Biochemist: Which surface does our nanobody cover on this RES domain-containing protein from Verrucomicrobiota?

The target sequence is: MISAWRIVQSHWAERAFDGEGARLYGGRWNPVGSPVVYLADTRALAALETLVHAEGSLRHVRYVRYEVSFAKQLVETADLSGVAEVMKGCMVSPRTQAVGTAWLARGSQPVLEVRSAIIPEEPNYLLNPRHPRFDRIKIGKAEPFAFDPRLK

The starting binder is: QVQLQESGGGLVQAGGSLRLSCAASGTIFSDNVMGWYRQAPGKEREFVAAIRSDGITIYADSVKGRFTISRDNAKNTVYLQMNSLKPEDTAVYYCAVFRRVSSMGDVEEYWGQGTQVTVSS

Computed backbone of the complex, before any changes:
């Protein structure tokens, strides 16, 4: 069993796993139009992934955190050869998005293991919410989460 | 907060055209997505079209080729040009603005009050 983590603003809790934000914006690993749910390997990494997009003060924002659990057999490991330089940049690259596009097109596994662009030695996970086996992914209860008040 | 003002709804005959507008005011964030959703009586709200601040667009299959979304970033205004309207396009059309709030695909969402579009046969 693998545990991974997702932090969302409390008002988004009902939509935390539908992939709509990634569909609307695209993400590092998915093109615009594809619903994908992003998870981090650790609680600390999930917090860091939230912080890099934070605008303004954190102290007035309420978050919830989810533990997400799934069997290793549901996970496909991404082939990241050829994207090492571009996956770390601040700008999203079509080449990393193509990795996610290929995974979605294969449809073989509901989970893709990728790397964090922020801490490249650590994995992130993508969920395909439209995969036939998505219901095998265990989504924990929403738990209140707050950043340490010493963070801006 | 973000406030949304929709306009341009109305009654039109089948085959006709309407242009919806939605102006966003208040705290406008860079890197937003503006879009349109619709809800017919007795049905769930459904996606129609969206446009990113960089101009990339998404359309529902049911409206591709008939509807065109565009935006004016200077005015924070999104437009929906609806051509070849059909009676099944009859719905309340809602403007929405989305703001990315993490690198993990989370968004804040802001909604307008809706504008009625009625397409008569």

Structural biologist: It covers a patch of helices, strands and loops. The target's helical Leu24 and Tyr25 meet several binder segments, while CDR3, the third binding loop, reaches target Trp12, Tyr38 and Glu49. All structures and binding outcomes here are computed predictions, with nothing measured in an assay. Numbering runs sequentially along each chain, without an antibody scheme.

Biochemist: Does Arg99→Lys, in CDR3, strengthen binding?

Structural biologist: Yes, it strengthens predicted binding and becomes the running best. Arginine only grazes target Tyr25 and Glu55, whereas lysine forms a salt bridge with Glu55. Both are positive, so geometry probably makes the difference. Binder Ser103 also gains packing against target Glu49 and a hydrogen bond to target His53.

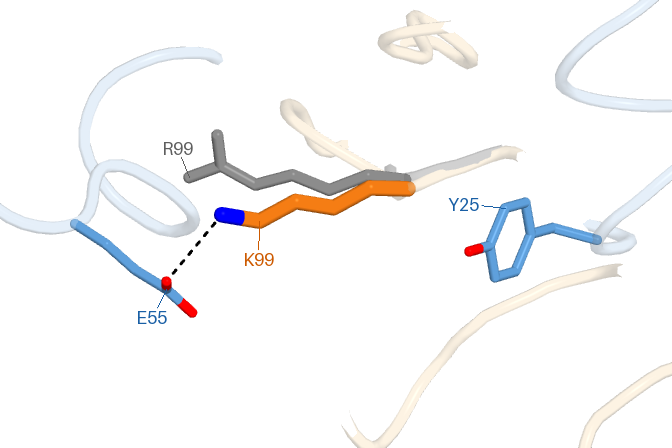
Arg99→Lys, with the old side chain gray, the new one orange, and target Tyr25 and Glu55 blue. Here and below, any dashes link polar atoms that lie close in one sampled model; only those that persist from model to model count as bonds in the text.

Biochemist: Does the CDR3 mutant Gly105→Met bind less well than the running best?

Structural biologist: No, it is predicted to bind better, and it carries forward. Glycine hardly reaches the target, but methionine settles against target Gly21, Ala22, Tyr25, Gly27 and Tyr38. Filling that space with a flexible hydrophobic side chain seems to outweigh losing the salt bridge between binder Asp106 and target Arg6.

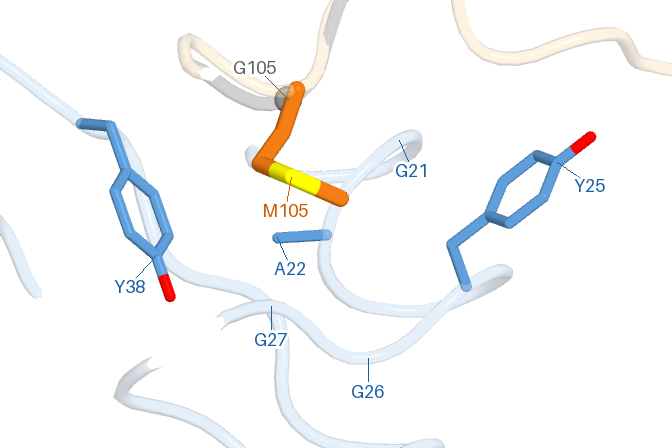
Gly105→Met among target Gly21, Ala22, Tyr25, Gly27 and Tyr38.

Biochemist: Frankly, is Phe98→Pro in CDR3 bad news for binding?

Structural biologist: Yes, predicted binding suffers badly. Phenylalanine rests on target Leu24, and its backbone hydrogen-bonds to target Tyr25. The mutant cannot be placed reliably, so its contacts are unknown. Proline lacks both the aromatic ring and a backbone amide hydrogen, and may distort the base of the loop.

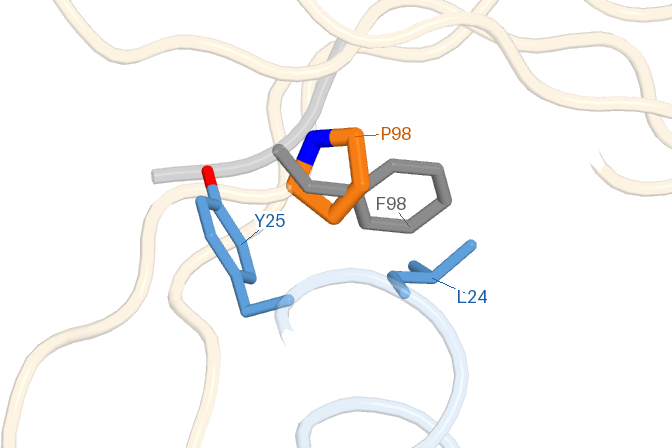
Phe98→Pro with target Leu24 and Tyr25.

Biochemist: Does Val33→Ile, in CDR1, tighten binding?

Structural biologist: No, modelled binding gets much weaker. Either side chain lies against target Leu24 and Tyr25. Binder Arg100 gains a hydrogen bond to target His53, but binder Arg52 and Ile58 lose packing against target Tyr25 and Gly33, respectively. The extra carbon may crowd an already snug site.

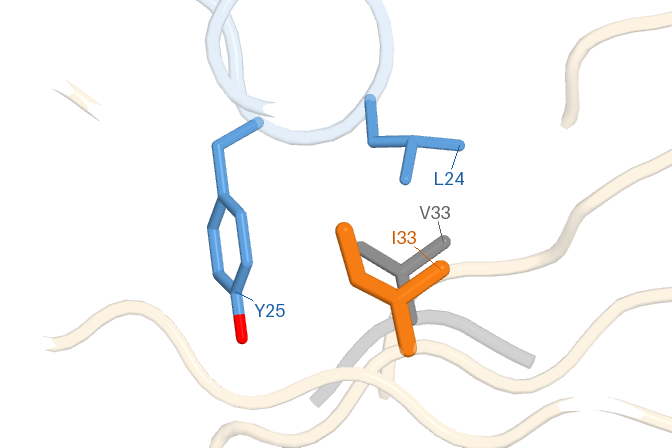
Val33→Ile beside target Leu24 and Tyr25.

Biochemist: Does the Ser102→Gly mutant, in CDR3, bind less well than the running best?

Structural biologist: Yes, far less well in the prediction. Serine merely brushes target Glu49, Thr50 and His53, and glycine only His53. Binder Ser103 trades its hydrogen bond to that histidine for packing, while binder Asp106 regains its bridge to target Arg6. These shifts hardly explain so large a loss; perhaps glycine loosens the loop.

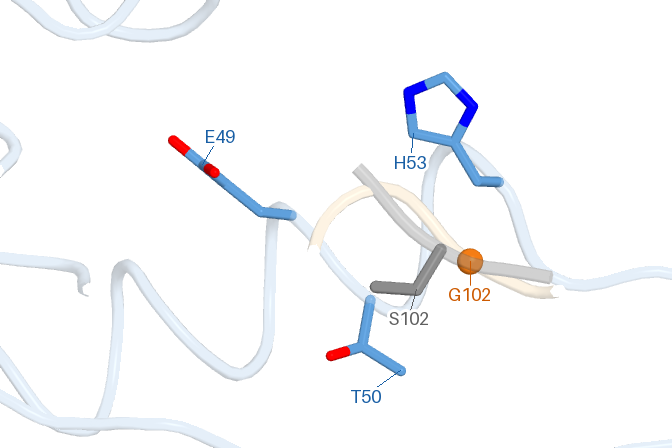
Ser102→Gly near target Glu49, Thr50 and His53.

Biochemist: Is Val107→Phe, further along CDR3, bad news?

Structural biologist: No, the prediction is neutral, so valine stays. Phenylalanine keeps valine's contacts with target Trp12 and Tyr25, adding target Gly21 and a backbone hydrogen bond to target His11. Amid other packing shifts, the backbones of binder Phe98 and Arg100 lose hydrogen bonds to target Tyr25, so gains and losses plausibly cancel.

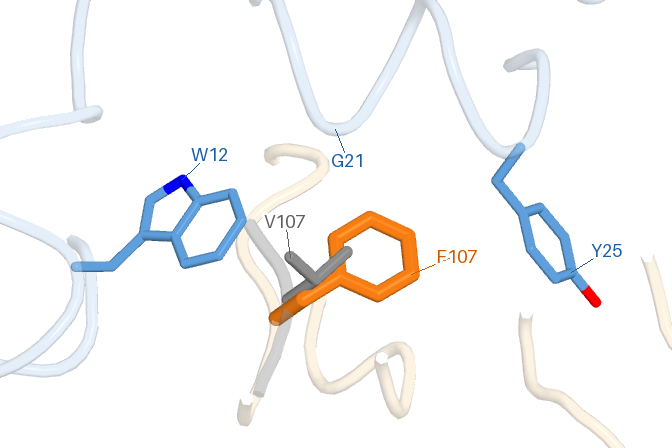
Val107→Phe with target Trp12, Gly21 and Tyr25.

Biochemist: Does Ile58→Leu, in CDR2, strengthen binding?

Structural biologist: Yes, computed binding improves, making this the running best. Leucine keeps contact with target Val32 and Gly33 but shifts from target Leu24 to Arg23, while binder Phe47 picks up that Leu24. The different branching apparently fits better, even though binder Arg52 loses target Val32 and binder Met105 loses target Gly21.

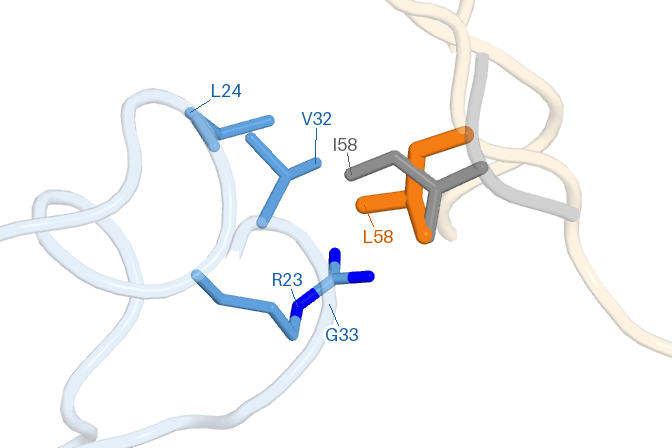
Ile58→Leu among target Arg23, Leu24, Val32 and Gly33.

Biochemist: Next door, does the Thr57→Ile mutant bind less well?

Structural biologist: No, it is expected to bind about as well, and threonine stays. Threonine skims target Val32, and isoleucine finds no consistent partner, so its hydrophobic surface probably goes unused. Binder Met104 adds packing against target Arg6 without evident benefit.

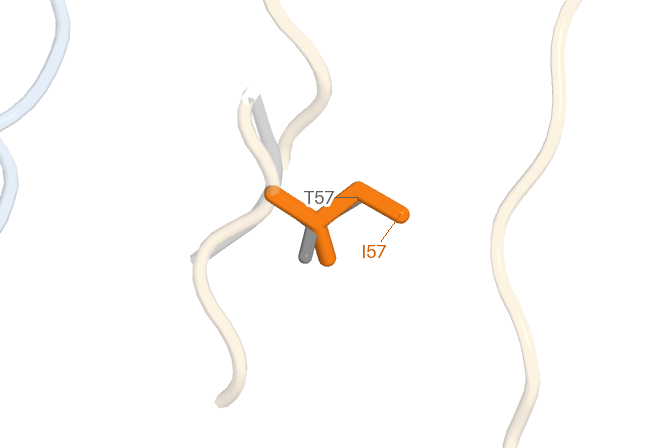
Thr57→Ile, with no target residue near enough to draw.

Biochemist: Does Arg52→Met in CDR2 spell trouble?

Structural biologist: Yes, predicted binding falls sharply. Arginine lies against target Tyr25 and hydrogen-bonds to its backbone. Methionine's side chain cannot donate that bond and contacts target Val32 instead. Losing this polar anchor is the likely cause, though binder Phe47 also lets go of target Leu24.

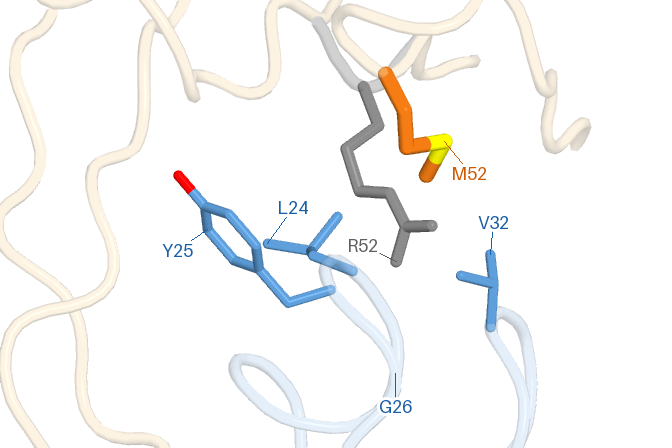
Arg52→Met with target Leu24, Tyr25, Gly26 and Val32.

Biochemist: Back in CDR1, does Val33→Phe improve binding?

Structural biologist: No, binding is predicted to get far weaker. The ring retains valine's contacts with target Leu24 and Tyr25 and adds target Val32, so the contacts alone don't explain the drop. Since isoleucine also fares badly, I suspect this position has little room for anything larger than valine.

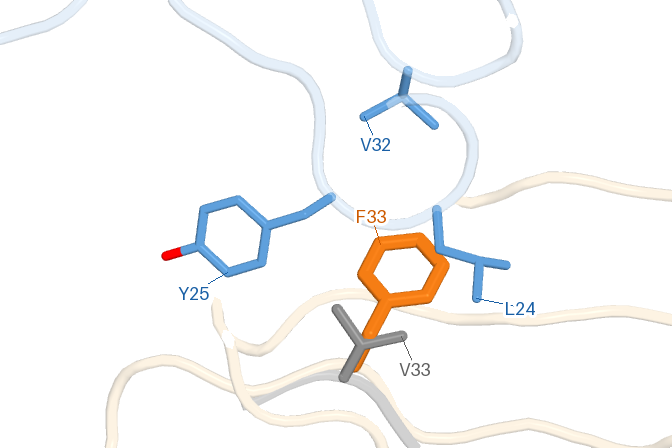
Val33→Phe beside target Leu24, Tyr25 and Val32.

Biochemist: Does the neighbouring CDR1 mutant Asn32→Ser bind less well than the running best?

Structural biologist: No, predicted binding is similar, and the replacement is not kept. Both residues only graze target Tyr25, suggesting that neither contributes much. A new hydrogen bond from the backbone of binder Val107 to target His11 brings no clear advantage.

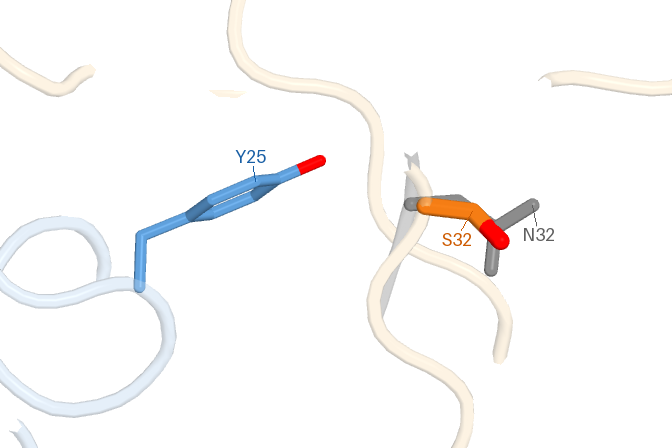
Asn32→Ser near target Tyr25.

Biochemist: Is Asp106→Tyr in CDR3 bad news for binding?

Structural biologist: Yes, modelled binding suffers. Aspartate sits against target Val8 and Trp12 and hydrogen-bonds to the backbone of target Gln9. Tyrosine touches all three and hydrogen-bonds to Gln9 and Trp12, but the bond to the backbone disappears, as does binder Val101's contact with that glutamine. A short acidic side chain may simply fit better.

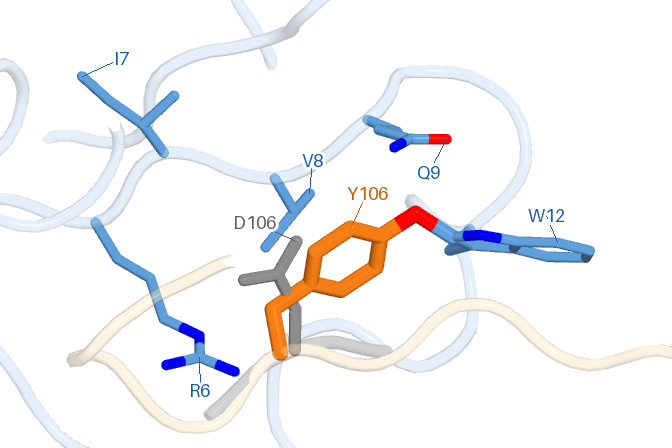
Asp106→Tyr with target Arg6, Val8, Gln9 and Trp12.

Biochemist: Does Glu109→Ala, late in CDR3, strengthen binding?

Structural biologist: No, predicted binding stays about the same, and glutamate remains. Alanine gives up packing against target Trp12 and a salt bridge with target Arg15, leaving only glancing contacts. That bridge may be worth little because water competes for the charges.

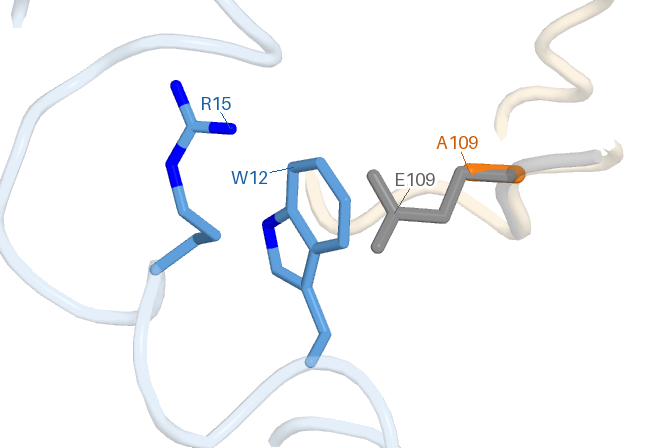
Glu109→Ala beside target Trp12 and Arg15.

Biochemist: Does the Phe29→Arg mutant, in CDR1, bind less well?

Structural biologist: No, about equally well by prediction, so the running best stands. Phenylalanine has no stable contact, whereas arginine reaches target Glu55 and forms a salt bridge. The cost of immobilizing and desolvating a long charged side chain may offset the attraction.

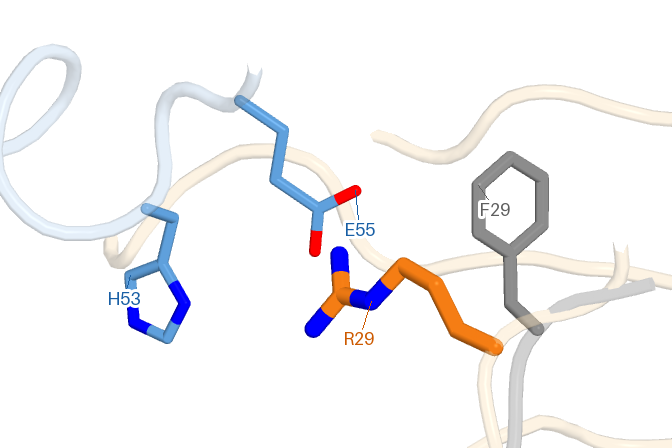
Phe29→Arg with target His53 and Glu55.

Biochemist: Honestly, does Ser103→Leu in CDR3 hurt?

Structural biologist: No, the computed effect is neutral, and serine is retained. Both form a backbone-to-backbone hydrogen bond with target Glu49. Leucine sacrifices serine's side-chain bonds to target His53 and the Glu49 backbone, but nestles against target Glu49, Val52, His53 and Ile118. Hydrophobic packing seems to compensate.

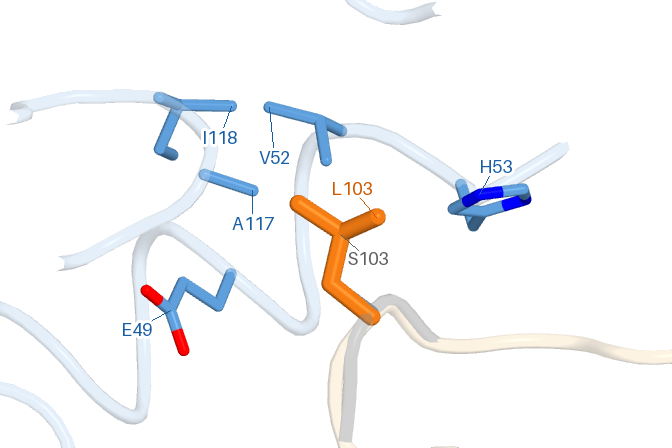
Ser103→Leu among target Glu49, Val52, His53 and Ile118.

Biochemist: Does Ala50→Thr, in CDR2, make binding stronger?

Structural biologist: No, expected binding hardly changes, and alanine stays. Both just brush target Leu24. Binder Val33 loses its packing on that leucine, and binder Met104 exchanges packing on target Tyr38 and Ala40 for Arg6. The contacts don't reveal why this is tolerated.

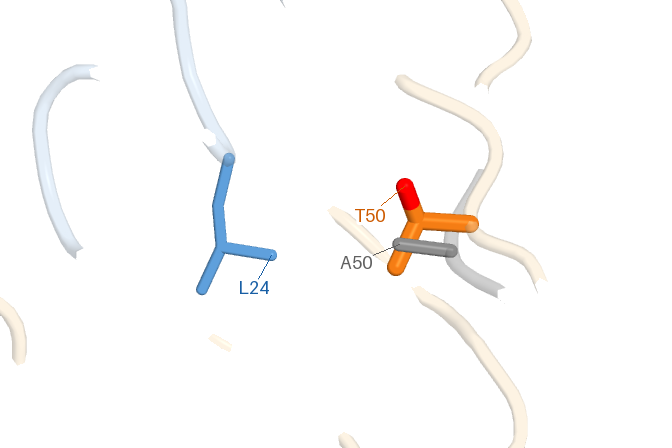
Ala50→Thr near target Leu24.

Biochemist: Does the CDR3 mutant Asp106→Arg bind less well than the running best?

Structural biologist: Yes, it is predicted to bind less well. Arginine keeps the packing against target Val8 and Trp12 but loses the bond to target Gln9's backbone. Binder Val101 loses that glutamine too, and binder Ser103 its bond to target His53, although binder Met105 and Val107 gain contacts. Tyrosine causes the same losses at Gln9, so charge reversal is probably not the whole explanation.

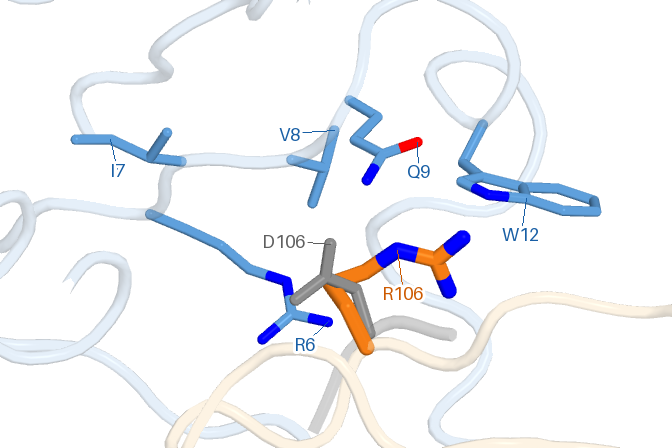
Asp106→Arg with target Arg6, Val8, Gln9 and Trp12.

Biochemist: Which design comes out best overall?

Structural biologist: The one carrying Arg99→Lys + Gly105→Met + Ile58→Leu. It is predicted to bind far better than the starting nanobody, with a confidently modelled interface.

Its sequence is: QVQLQESGGGLVQAGGSLRLSCAASGTIFSDNVMGWYRQAPGKEREFVAAIRSDGITLYADSVKGRFTISRDNAKNTVYLQMNSLKPEDTAVYYCAVFKRVSSMMDVEEYWGQGTQVTVSS

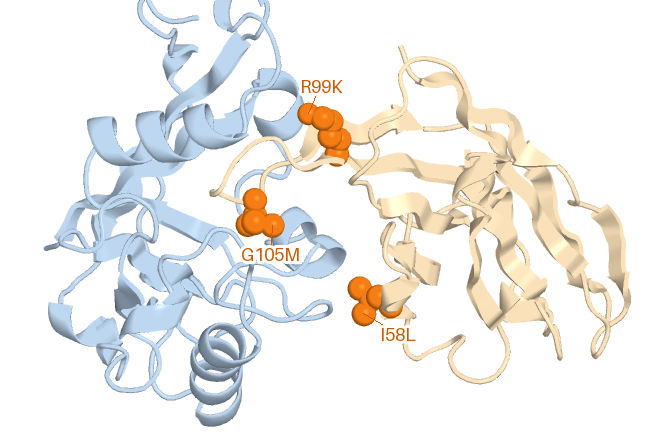
The final complex, with the target pale blue, the binder pale orange, and side chains that differ from the start as orange spheres.

Biochemist: So what does this target want from a binder?

Structural biologist: The predictions favor a close fit around target Leu24 and Tyr25. On the binder, that means a compact valine at 33, an arginine at 52 that can hydrogen-bond to the target backbone, and phenylalanine at 98, though its only comparison is proline. They also favor leucine at binder position 58 against target Arg23 and Val32, lysine at 99 facing target Glu55, and hydrophobic methionine at 105 filling the space by target Ala22 and Tyr38. Short, acidic Asp106 suits the target's strand at Gln9.

Binder Tyr37 hydrogen-bonds to target Glu20, and binder Met104 covers target Tyr38 through Ala40, but no mutant tests their importance. Binder position 103 accepts either serine's hydrogen bonds or leucine's packing, and the replacements at 29, 32, 50, 57, 107 and 109 make little predicted difference.

In the binder, the predictions argue against extra bulk at 33, methionine at 52, proline at 98, glycine at 102 and large side chains at 106. They favor filling open space while preserving the hydrogen bonds to the target's backbone at Gln9 and Tyr25, since an extra contact or salt bridge does not by itself ensure better predicted binding.